# Editing a helical minibinder against a PadR family regulator

The binder covers a mostly helical surface on a PadR family transcriptional regulator from Bacteroidota. The site runs from a largely hydrophobic patch, formed by helices near the two ends of the target chain, to a proline-containing helix edged with polar and charged side chains.

Target sequence: MTVISNQLYSGSLKTIVLKLLKEEGPVHGYALTRRVEEITGGKIKLTYGALYPILHKLEQEKAVVTTTGIHNNRTRVYYSLTPKGESVAVSKINELREFIESLQKIIEPQAGLNYA

Starting binder, 76 residues: DEAFKAELTRAVDEWEAQIDPIFAQLRGHAAGVLSGKLSEKDAADSRKAIYQLLQKLGAVNKKFFAEQDKMVKAHQ

A model of the two together, with the target as the first chain:
């Protein structure tokens, strides 16, 4: 993954979170930070504190809900998509994929897309 | 805390107001280059602008993530 691709992904963090919740939700906050780091190849290392404002904004927009559960006498907060969030996620993921493909054709001359 | 949550919301809104124009400019330059209708000079200028916009995007995001991490930690 190139530096240019990483910059584009970090600017799309809201969409990446929606994608992860669509595919893997319900997910607790710590697991979500690890998944974001993994998807970006370790180039974007986020704490839960850096991710939390985005999750809160999504909850305020009613795209995400939280639930709490008790596991081994510990409280865990889990994040899930609402029906609205599912619809937004599909639209945003498609938009991001197309945009990334367009920029990769322009920015990364032949090398990044054609190597095996 | 409602005051803290309102502050988080304002910060995200401000961040989106900074990055949304950057994405719009990136889309415009990309569409122009991919159209195949730009002169060689104009296409080169657009590619240069795309690189600069991506660098700006990275700087804006780095600052935002660091500021939010500090804010959330300080609240705890």
């Amino acid at each position: 993954m190139t530096v240019i691709s990483n910059q584009l992904y970090s600017g799309s963090l809201k969409t990446i979170v929606l994608k992860l919740l669509k595919e893997e939700g319900p997910v607790h906050g710590y697991a979500l930070t690890r998944r974001v780091e993994e998807i970006t190849g370790g180039k974007i290392k986020l704490t839960y504190g850096a991710l939390y404002p985005i999750l809160h904004k999504l909850e305020q927009e009613k795209a995400v809900v939280t639930t709490t559960g008790i596991h081994n006498n510990r409280t865990r907060v889990y994040y899930s998509l609402t029906p609205k969030g599912e619809s937004v996620a599909v639209s945003k993921i498609n938009e991001l994929r197309e945009f990334i493909e367009s920029l990769q054709k322009i920015i990364e001359p032949q090398a990044g897309l054609n190597y095996a | 805390d409602e005051a803290f949550k309102a502050e988080l919301t304002r910060a995200v809104d401000e961040w989106e107001a900074q990055i949304d124009p950057i994405f719009a400019q990136l889309r415009g330059h990309a569409a122009g280059v991919l159209s195949g209708k730009l002169s060689e000079k104009d296409a080169a200028d657009s590619r240069k602008a795309i690189y600069q916009l991506l660098q700006k995007l990275g700087a804006v995001n780095k600052k935002f993530f660091a500021e939010q991490d500090k804010m959330v930690k300080a609240h705890q």

The binder lays two helices across this surface. Each trial edits the best design so far, called the parent. All structures are predicted, and the binding verdicts are computed from them, not measured.

1. It would seem that V33I, on binder helix 1, leaves predicted affinity about where it was. Valine and isoleucine both rest against target I106, and although binder L57 picks up target L8 elsewhere, the extra carbon brings no evident benefit.

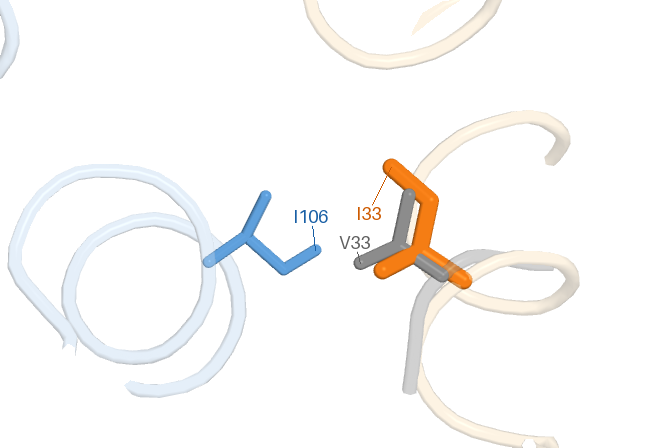
V33I beside target I106, with the old side chain gray, the new one orange and the target blue. Only one of the repeated predictions is pictured each time, with dashes for its possible hydrogen bonds; the text goes by what most predictions agree on, which may be fewer bonds.

2. Against the parent, the D69E variant roughly ties on predicted affinity. On helix 2, the aspartate hydrogen-bonds to target T47 and touches target A50. The longer glutamate keeps only packing with T47, so the hydrogen bond appears dispensable.

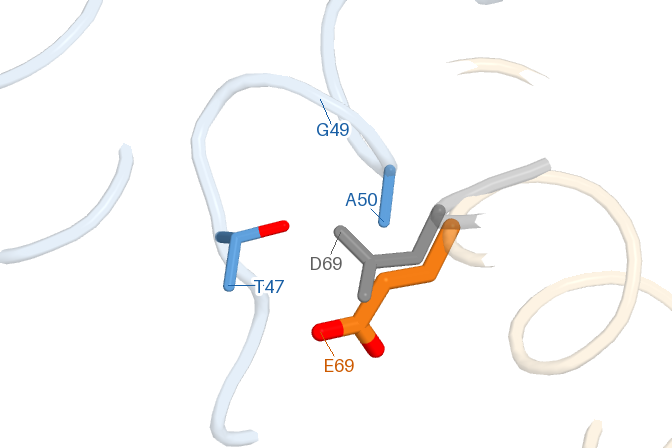
D69E with target T47, G49 and A50.

3. The L8Y variant is predicted to bind far less strongly than the parent. The binder's leucine, early in helix 1, nestles against target Y52, P53 and H56. The tyrosine variant cannot be placed reliably, so crowding by the larger, more polar ring is only an inference.

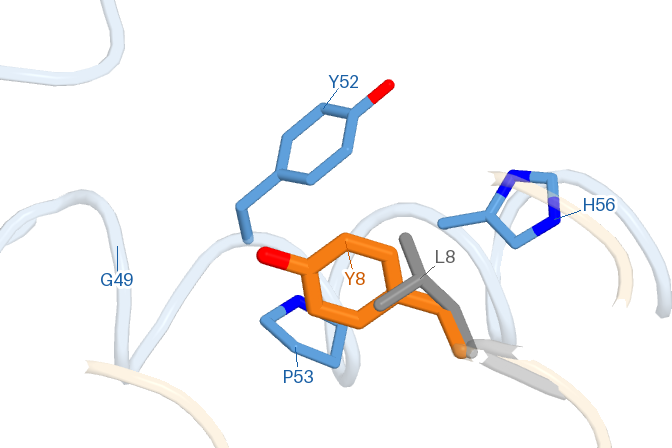
L8Y laid onto the earlier design's pose, with target G49, Y52, P53 and H56.

4. The T9S form is modelled to perform on a par with the parent. The helix 1 threonine hydrogen-bonds to target H56 and Q60 and leans on the latter. Serine retains just the bond to Q60, which apparently suffices.

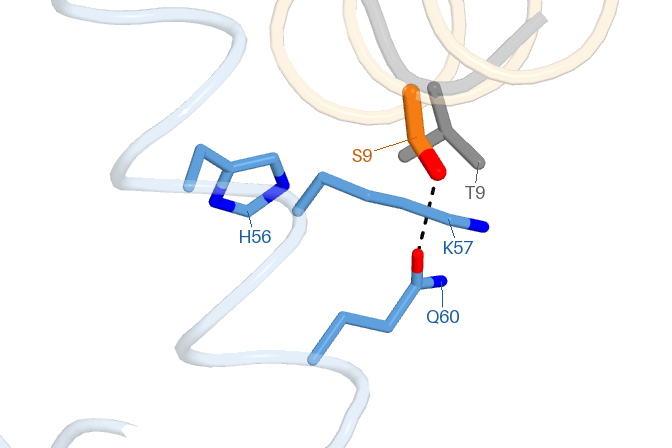
T9S with target H56, K57 and Q60.

5. N61S appears to leave predicted affinity far higher, and the variant becomes the parent. The helix 2 asparagine hydrogen-bonds to target S10, whereas serine simply sits against it. Elsewhere, binder W15 gains target G11 and binder L57 gains target L8, while binder I50 and L54 lose target L103 and L8, respectively. The smaller side chain may let the helices settle better around the target's glycine, outweighing the lost bond.

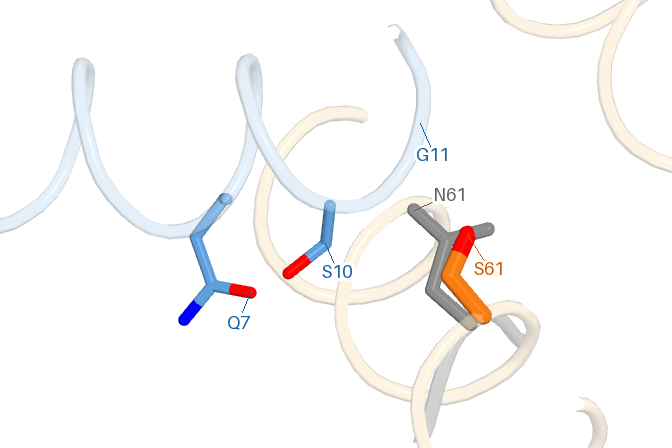
N61S with target Q7, S10 and G11.

6. Against the new parent, D69E comes out about even on computed affinity. Glutamate again gives up the hydrogen bond to target T47, though now it touches both T47 and A50 on the target. Either acid seems acceptable here.

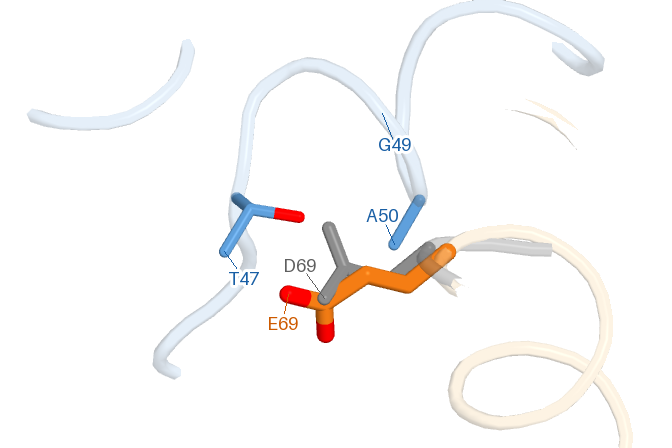
D69E beside target T47, G49 and A50.

7. V33I, retried with serine at binder position 61, is expected to bind about as strongly as the parent. Either branched side chain meets target I106, and the larger one finds no additional partner.

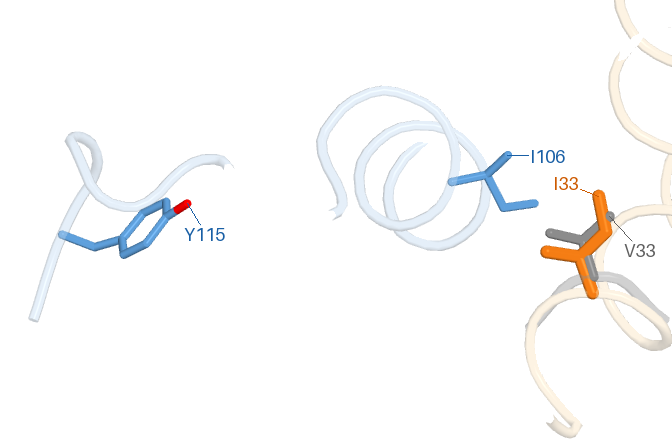
V33I with target I106 and Y115.

8. Against the target, the Q68T form performs much like the parent in the prediction. Glutamine and threonine at this helix 2 position both lie against target P53. A proline ring offers mainly nonpolar surface, so exchanging one polar side chain for another plausibly changes little.

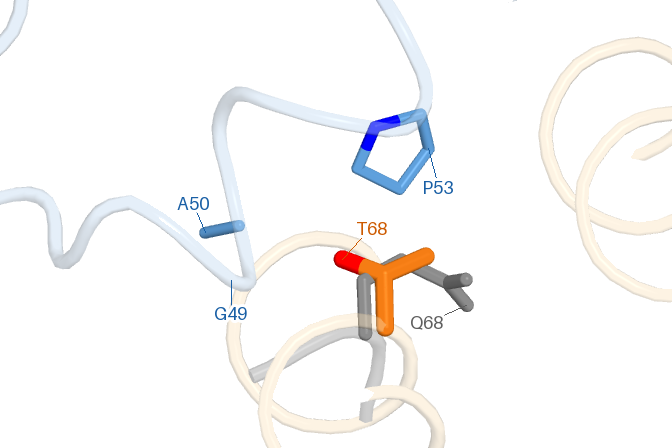
Q68T with target G49, A50 and P53.

9. It would seem that R47V leaves modelled affinity essentially unchanged. The helix 2 arginine lies along target I106 and hydrogen-bonds to its backbone, while valine only grazes it. That interaction may gain little over the cost of fixing a flexible side chain in place.

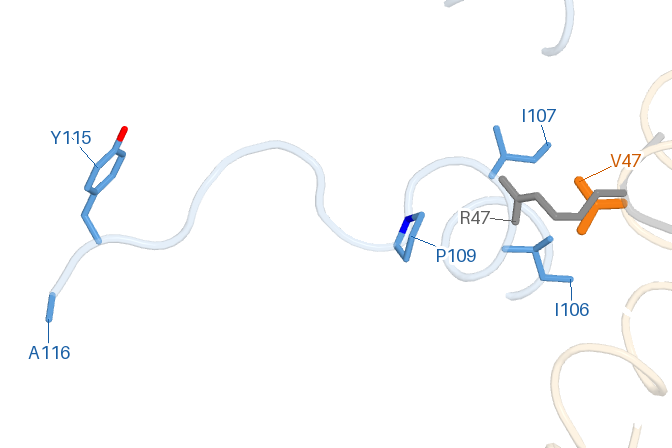
R47V with target I106, I107, P109, Y115 and A116.

10. Against the parent, the R27A variant loses heavily on predicted affinity. This helix 1 arginine rests on target F99, which alanine scarcely reaches. Arginine's long chain and flat guanidinium can cover an aromatic ring well, and losing that cover probably explains the drop.

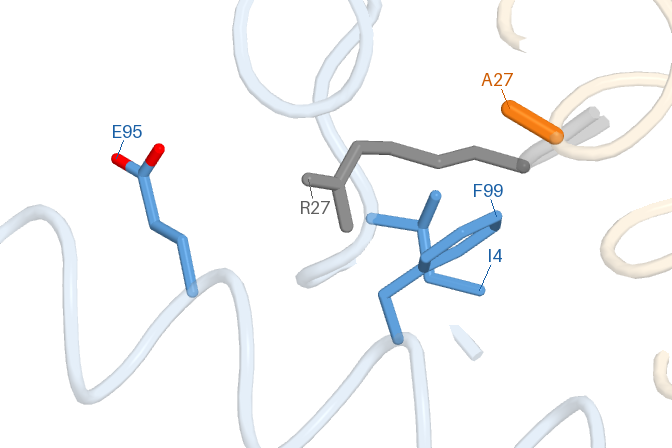
R27A with target I4, E95 and F99.

11. The L8I/L26M/Q68F variant is predicted to bind more strongly than the parent, and all three edits carry forward. Binder F68 spans target A50, P53 and I54, where glutamine met only P53, and binder F64 gives up its contact with I54. Binder I8 keeps target P53 and trades Y52 for H56, while binder M26 stays on target F99. Binder L54 also regains target L8. Broader hydrophobic coverage by the new ring is an attractive explanation, but no variant separates the edits.

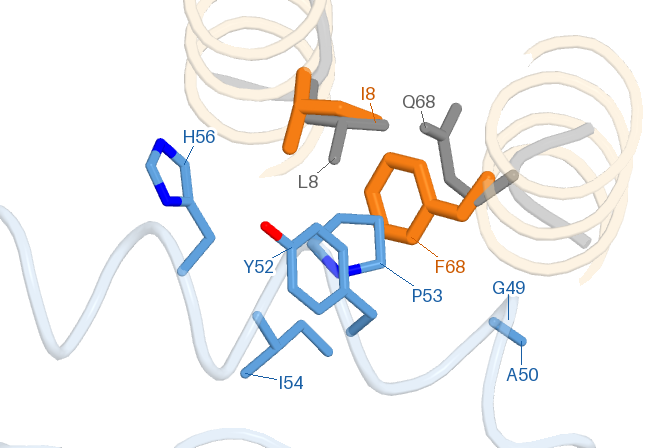
Q68F and L8I with target G49, A50, Y52, P53, I54 and H56.

12. The E16L form is computed to perform far worse than the parent. The helix 1 glutamate makes a salt bridge with target K14, despite lying near the like-charged target E61. With leucine, no dependable binding arrangement emerges. Any relief from repulsion is presumably outweighed by losing the bridge and putting a greasy group among charges.

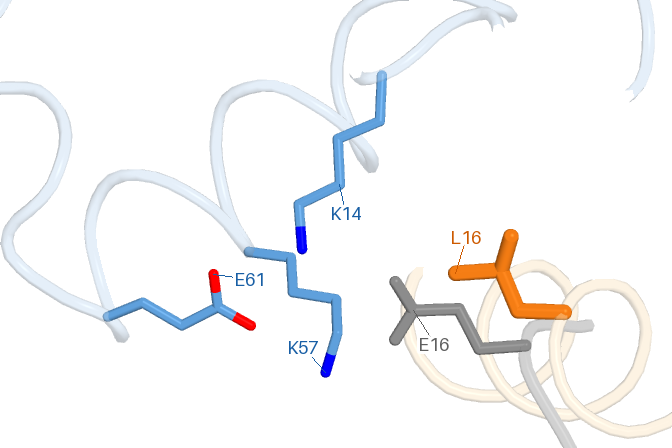
E16L with target K14, K57 and E61.

13. L34R/L57M/A59G appears to leave predicted affinity lower. Binder L34 touches target S102, K105 and I106; arginine adds a hydrogen bond to S102 but brings positive charge close to K105. Binder M57 keeps the leucine's contacts with target L8 and G11, and binder position 59 hardly reaches target Q7 either way. Charge repulsion, or glycine loosening helix 2, could outweigh the packing gained elsewhere, but neither is tested alone.

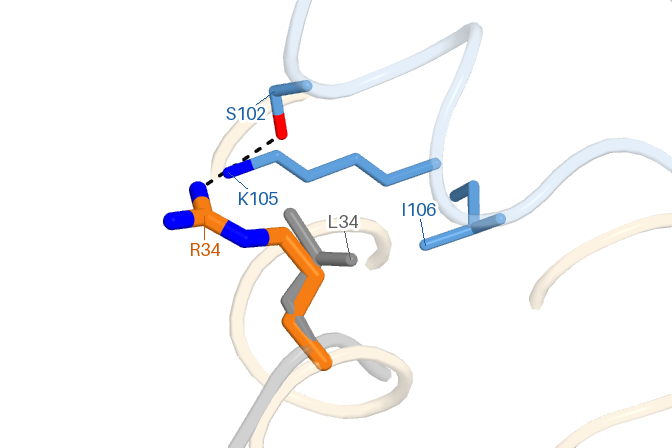
L34R with target S102, K105 and I106.

14. Against the parent, E16Q/Y51F/L57Y loses by a wide margin on predicted affinity. Its placement is too uncertain to read new contacts. Glutamine cannot preserve the salt bridge to target K14, and tyrosine may be too bulky where binder L57 meets target L8 and G11. Binder Y51 has no consistent partner in the parent, though its edit cannot be ruled out as a cause.

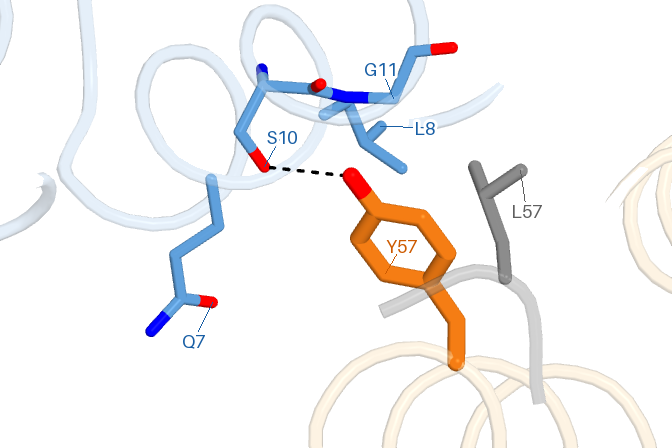
L57Y with target Q7, L8, S10 and G11.

15. The L34F/I50M/F65I variant is expected to bind far less strongly than the parent. On helix 2, binder F65 reaches target S10, L13 and L46, whereas isoleucine keeps only L13. Binder F34 retains the leucine's partners, and binder M50 firms up a marginal contact with target I106. Elsewhere, binder W15 loses target G11 as binder T9 gains a hydrogen bond to target H56. Thinner packing at position 65 is a reasonable suspect, though the edits are confounded.

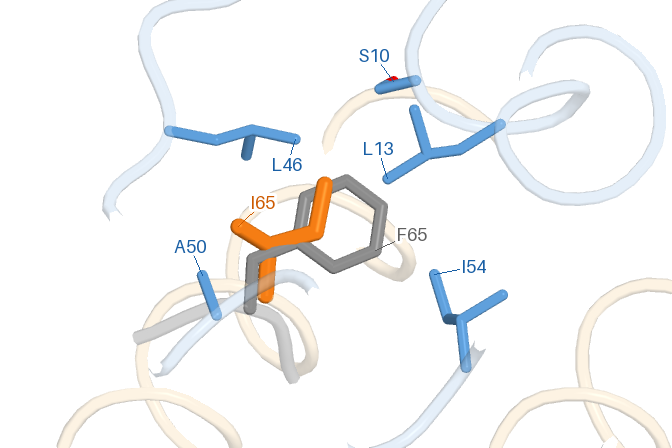
F65I with target S10, L13, L46, A50 and I54.

16. Against the target, the F23Y/R47A/L54Y form is modelled to perform far worse than the parent. In the parent, binder F23 sits among target L8, G11 and F99, binder L54 against target I4 and L8, and binder R47 against target I106. The variant yields no trustworthy complex. Since valine was tolerated at binder position 47, suspicion falls more on the tyrosines, which may force bulk and hydroxyls into a nonpolar patch, but that remains unproven.

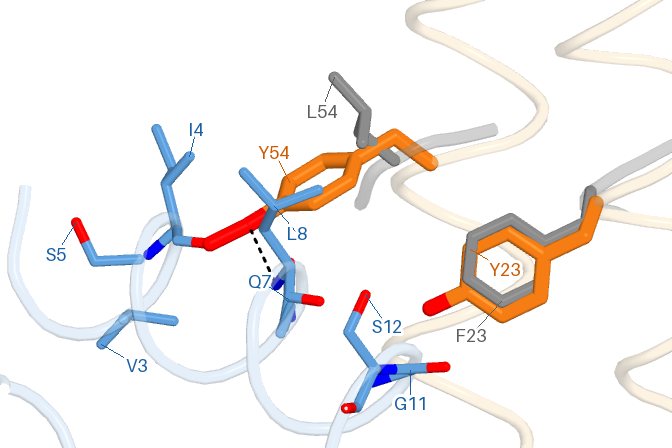
L54Y and F23Y with target V3, I4, S5, Q7, L8, G11 and S12.

17. It would seem that K62E leaves predicted affinity about where it was, so the parent stands. Neither side chain at this helix 2 position engages the target consistently, which probably explains why reversing the charge matters so little.

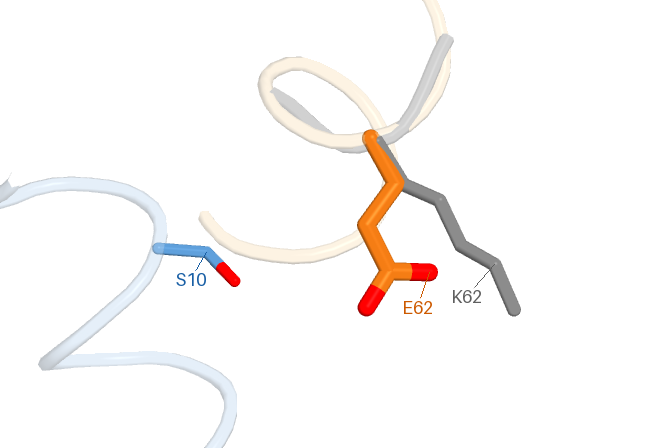
K62E with target S10.

The best design comes from trial 11. It carries L8I/L26M/N61S/Q68F, has a confidently modelled interface and is predicted to bind far better than the start.

Final binder: DEAFKAEITRAVDEWEAQIDPIFAQMRGHAAGVLSGKLSEKDAADSRKAIYQLLQKLGAVSKKFFAEFDKMVKAHQ

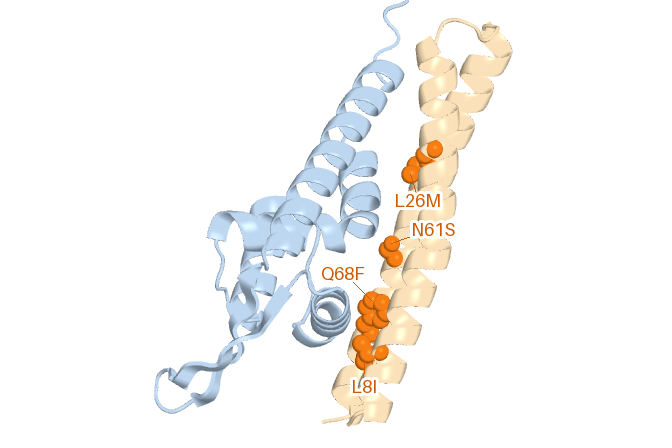
The whole final complex, with the target pale blue, the binder pale orange and the side chains of L8I/L26M/N61S/Q68F as orange spheres.

The predictions favor a binder that fits closely around target L8, S10 and G11. The clearest lesson is a small serine at binder position 61, with hydrophobic binder residues W15, F23, L54, L57 and F65 covering the surrounding surface, although the evidence for those comes from contacts or combined edits. Single edits support keeping binder R27 over target F99 and the acidic binder E16 opposite target K14. Around target P53, the favored combination is an aliphatic side chain at binder position 8 and phenylalanine at 68. Binder positions 9, 33, 47, 62 and 69 tolerate the substitutions tried singly, even where a hydrogen bond disappears.

The predictions argue against tyrosine at binder position 8, trimming position 27 to alanine and removing the charge at 16. More tentatively, they disfavor tyrosines at binder positions 23, 54 and 57, a smaller side chain at 65, glycine within helix 2 and positive charge beside target K105.